# Sequence changes in a minibinder against a bacterial HIT family hydrolase

The target is a bacterial HIT family hydrolase.

Target sequence: MTYVEDTDREDEACPFCITIDQENSLPGLVVHTGNTSYVSLNLYPYNNGHLLVLPFRHVSDLVELTQEEASEMMAFLVEARTVLEKALVPDGYNIGTNLGSAAGAGIPGHVHFHVVPRWNGDTNFMPVTGDVKVLPETLAQTRERITTAWKNL

Starting binder sequence: GEEEVDKYAKEVIDYLKEERQFFLNKAEEVRKNEKDPKKRKKRVRRAKAYANLVLMMIDAIKQAKERGPWVLKNSAEFFMELIEEMKESLN

All structures and binding outcomes described here are computed predictions rather than measurements.

Mutant 1 introduces D59E+E85A into the starting binder, the first parent. D59 in helix 2 hydrogen-bonds to target Y44, while E85 in helix 3 contacts target P27, hydrogen-bonds to the G28 backbone and forms a salt bridge with R143. Predicted binding is weaker, and the parent stays. No reliable pose emerges. Lengthening one polar side chain or truncating the other could be responsible.

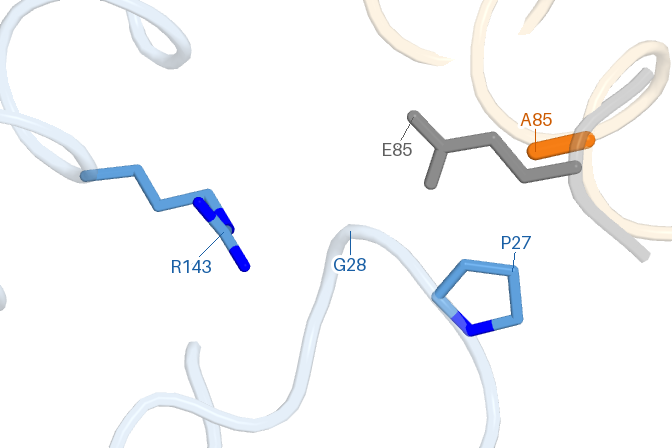
E85A near target P27, G28 and R143, with the old side chain in gray, the new one in orange and target residues in blue. Here and below, any dashes link polar atoms that lie close in one sampled model; the text goes by what most predictions agree on, which may be fewer bonds.

Mutant 2 is L53Y+A64L, both in helix 2. L53 lies against target P15, L26, L29 and L43, and A64 grazes target P45. The pair is computed to be unfavorable and is dropped. The binder's placement becomes uncertain. Tyrosine may fit poorly among these nonpolar residues, although A64L could also contribute.

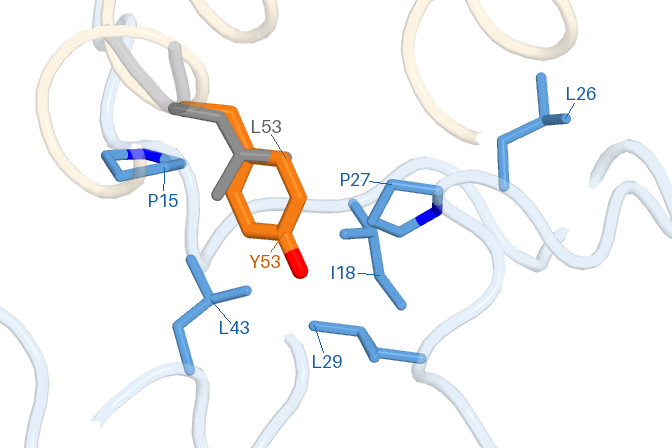
L53Y with target P15, I18, L26, P27, L29 and L43.

Mutant 3, R46E, reverses a charge in helix 2, where R46 contacts and hydrogen-bonds to target N24. The change is predicted to be harmless but brings no gain, so it is not kept. E46 only brushes target T19, and neighboring contacts rearrange. The N24 hydrogen bond appears dispensable.

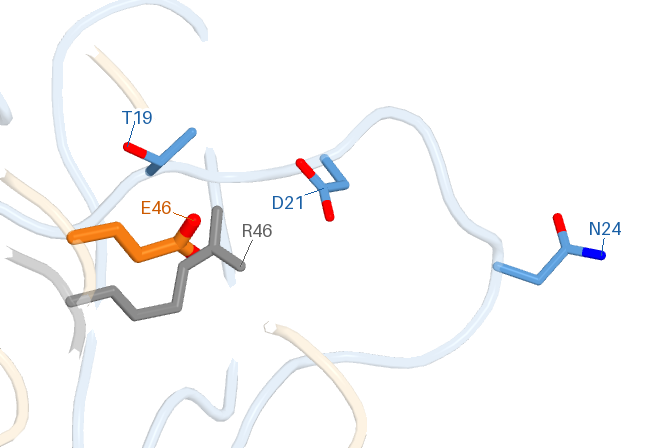
R46E beside target T19, D21 and N24.

Mutant 4 combines N74D+E85D in helix 3. N74 rests on target T138 and L139 and hydrogen-bonds to the L139 backbone, while E85 engages target P27, G28 and R143. Predicted binding is stronger, and this becomes the parent. D74 keeps the T138 contact and the hydrogen bond, whereas D85 loses its polar contacts and just reaches P27. Aspartate may suit the exposed backbone amides where a target helix begins at L139, but neither change is tested alone.

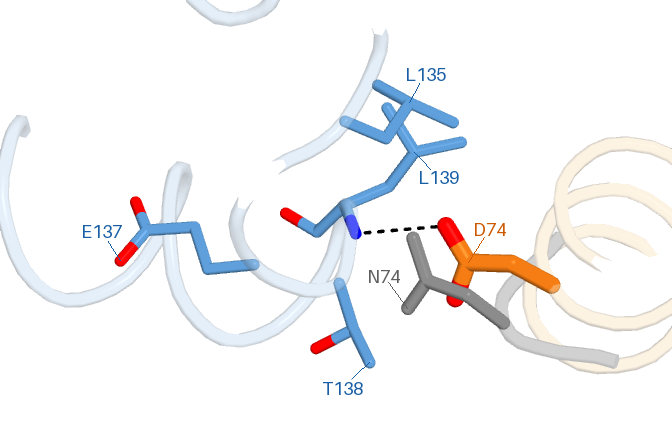
N74D with target L135, E137, T138 and L139.

Mutant 5 is S75V, at a helix 3 serine in marginal contact with target P45 and L139. Predicted binding is essentially unchanged, and serine stays. V75 sits against P45, and binder R67 gains a hydrogen bond to that proline's backbone. These additions apparently contribute little.

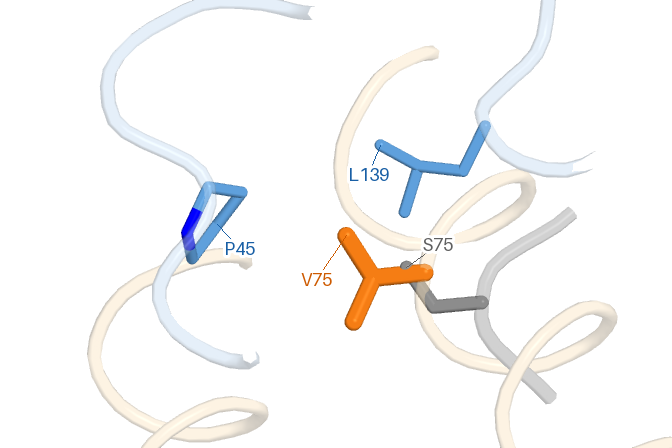
S75V near target P45 and L139.

Mutant 6, F78K, replaces a helix 3 ring that rests on target L139 and A140. The change is predicted to be very harmful and is discarded. No dependable binding geometry is found. Lysine probably fails to replace the ring's nonpolar surface and brings a charge that is costly to bury.

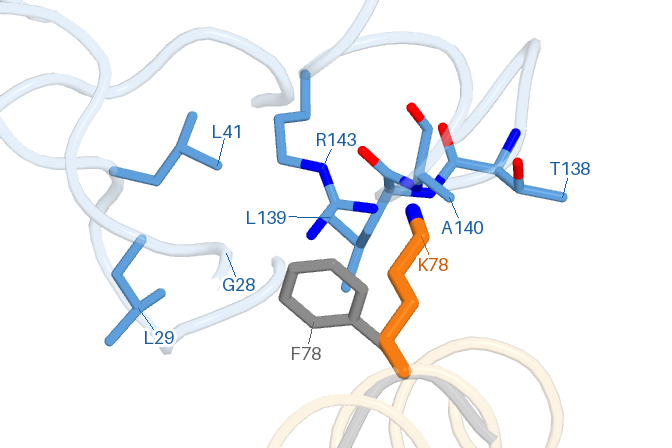
F78K, laid onto the parent's pose, with target G28, L29, L41, T138, L139, A140 and R143.

Mutant 7 carries D85S, where the parent's aspartate scarcely meets target P27. The computed effect is neutral, so the parent is retained. S85 makes fuller contact with P27 but no hydrogen bond to the target. Removing the charge while keeping the side chain short seems to offer little.

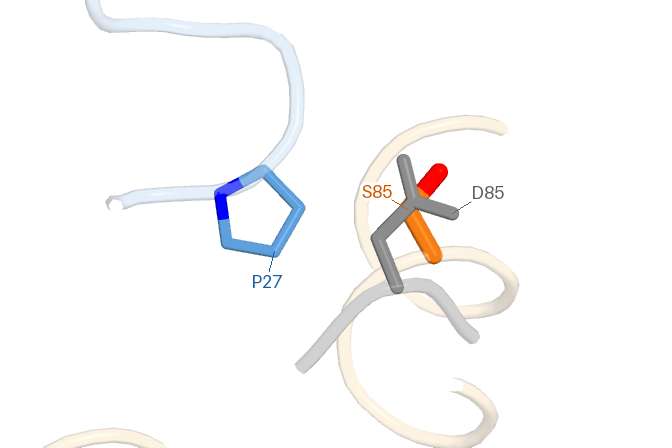
D85S next to target P27.

Mutant 8 is G68I, in the loop between helices 2 and 3, where glycine has no consistent contact with the target. The change is computed to be unfavorable and is not adopted. I68 contacts target Y46 and the binder gains contacts with target D8 and E10, but binder R67 loses Y46 and binder R45 loses target E12. A branched residue may strain a turn that glycine accommodates easily.

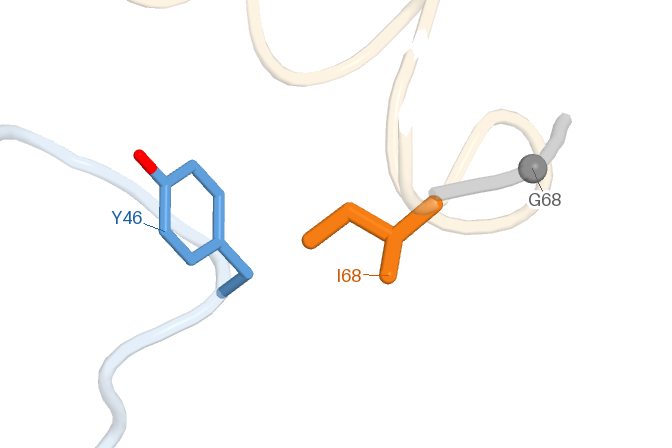
G68I and target Y46, with the old binder laid onto the new pose.

Mutant 9, L53P, alters the helix 2 leucine seated against target P15, L29 and L43. Predicted binding is much weaker, and leucine stays. The model cannot place this binder with confidence. Proline likely disrupts the helix as well as removing leucine's nonpolar packing.

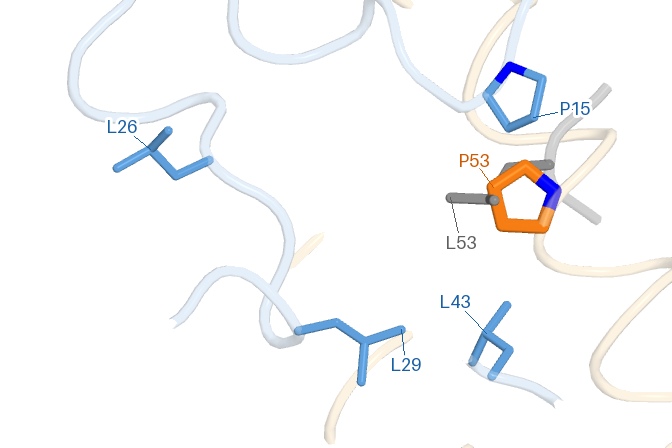
L53P among target P15, L26, L29 and L43.

Mutant 10 is R67V+D74L. R67, late in helix 2, contacts target Y46, and D74 contacts target T138 and hydrogen-bonds to the L139 backbone. Together the changes are computed to be strongly unfavorable, and both are dropped. The pose moves, with V67 still on Y46, L74 on target P136 and T138, and binder W70 parted from T138. Leucine's inability to form the hydrogen bond is a plausible cause, though R67V may share responsibility.

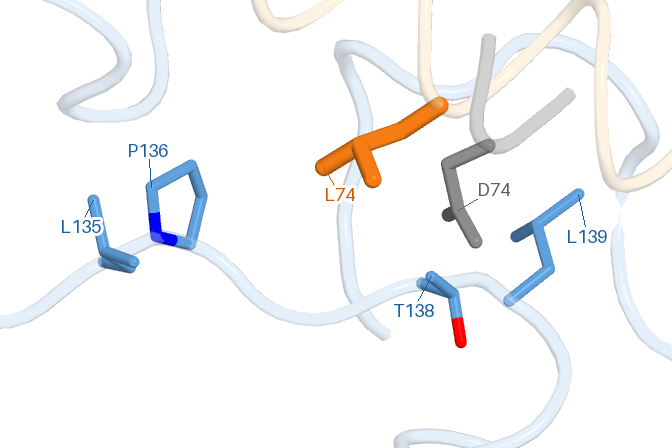
D74L with target L135, P136, T138 and L139.

Mutant 11, D85Q, replaces the aspartate that grazes target P27 with a longer, neutral amide. The change is predicted to be very helpful, and the mutant becomes the parent. Q85 lies along target L26 and P27 and hydrogen-bonds to the G28 backbone. As the binder repositions, its A49 gains target C17 and its M56 gains target F16 and Y44, while R45 leaves target E12. Glutamine probably supplies reach that aspartate and serine lack. The original glutamate also reached G28, but the two are never compared in the same background.

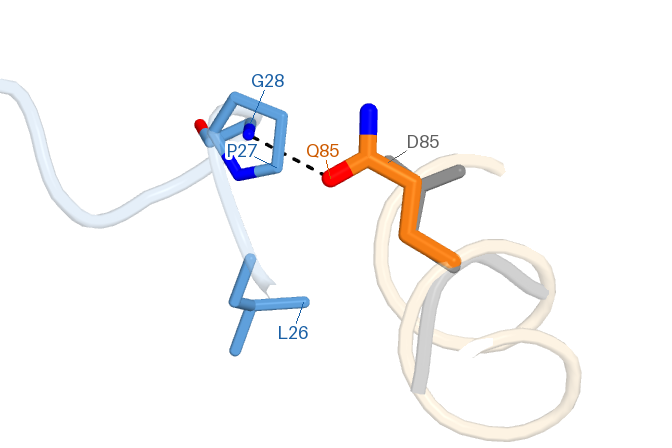
D85Q alongside target L26, P27 and G28.

Mutant 12 is Q63E+F78E. Q63 in helix 2 contacts target Y44 and hydrogen-bonds to Y46, and F78 covers target L41, L139 and A140. Predicted binding weakens sharply, so the parent stands. In a shifted pose, E63 has no lasting target contact, and E78 trades the ring's contacts for target T138 and a hydrogen bond to the L139 backbone. Charge again seems a poor substitute for the ring, although Q63E may also be costly.

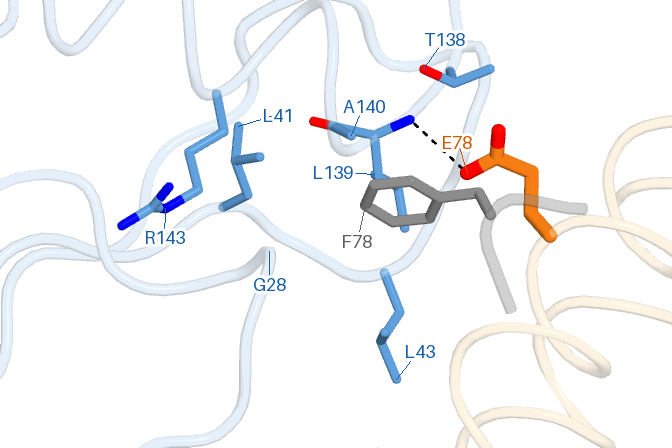
F78E with target G28, L41, L43, T138, L139, A140 and R143.

Mutant 13 pairs M56G+F78Y. M56 in helix 2 spans target P15, F16, L43 and Y44, and F78 meets target L41, L139 and A140. The combination is predicted to be very harmful and is rejected. G56 has only faint contact with target Y3 and V4. Y78 keeps L139 and A140, loses L41 and hydrogen-bonds to the target G28 backbone. Removing methionine likely leaves a gap and loosens the helix, but tyrosine's own effect is unresolved.

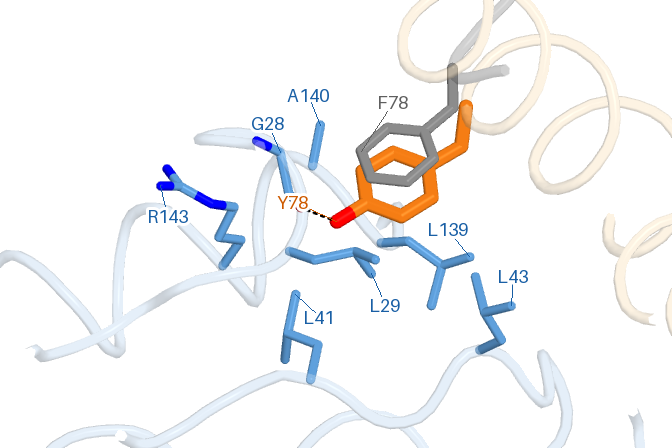
F78Y with target G28, L29, L41, L43, L139, A140 and R143.

Mutant 14 is R67M, at an arginine that now leans on target P45. Predicted binding remains about level, and the change is not carried forward. M67 contacts target P45 and Y46, while binder A49 loses target C17 and binder M56 loses target F16 and Y44. Gains and losses may cancel, and the positive charge appears unnecessary.

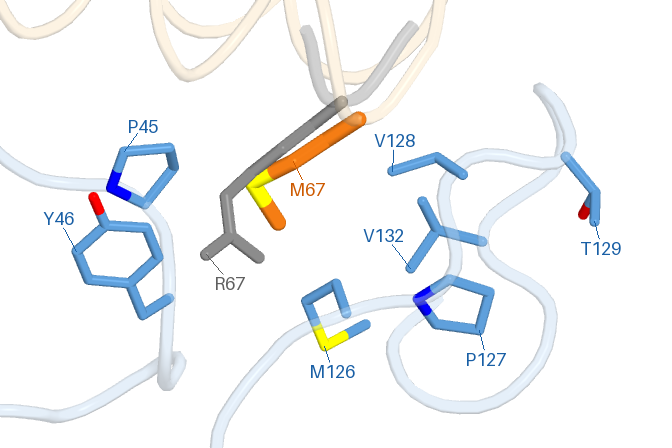
R67M with target P45, Y46, M126, P127, V128, T129 and V132.

Mutant 15 is A49G+L82I. A49 in helix 2 contacts target C17, and L82 in helix 3 contacts target L26, G28 and L29. The computed outcome is unfavorable, and the parent is kept. G49 only skims target A13 and I18, I82 loses L26, and the altered pose separates binder L53 from target L29. Either the missing methyl group or isoleucine's different branching could impair the fit.

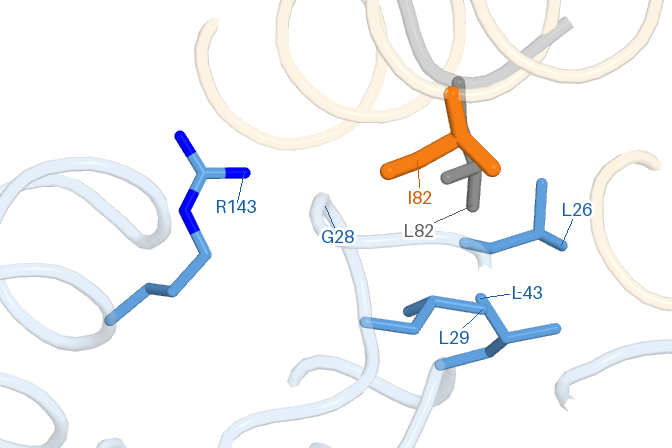
L82I with target L26, G28, L29, L43 and R143.

The best design is mutant 11, which differs from the start by N74D+E85Q. Its predicted binding is much stronger than the starting binder's, and its interface is modelled with confidence.

Final binder sequence: GEEEVDKYAKEVIDYLKEERQFFLNKAEEVRKNEKDPKKRKKRVRRAKAYANLVLMMIDAIKQAKERGPWVLKDSAEFFMELIEQMKESLN

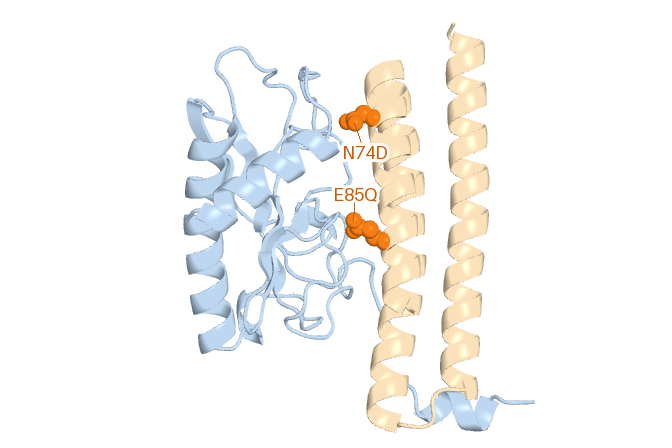
The final complex, with the target in pale blue, the binder in pale orange and side chains that differ from the start as orange spheres.

The predictions favor a nonpolar core on binder helices 2 and 3, with leucine at 53 against target P15, L29 and L43, and phenylalanine at 78 against target L41, L139 and A140. They also support keeping M56, A49 and L82, although these are changed only in pairs.

Around that core, the favored residues are glutamine at 85, long enough to reach the target G28 backbone, and, less certainly, aspartate at 74 for the target L139 backbone. Binder D59 and Q63 hydrogen-bond to target Y44 and Y46, though their individual value is untested. Binder positions 46, 67 and 75 tolerate glutamate, methionine and valine, respectively, without predicted gain.

The predictions argue against charge at 78, proline at 53 and isoleucine in place of loop G68. On evidence from paired changes, they also discourage tyrosine at 53, glycine at 49 or 56, and leucine at 74.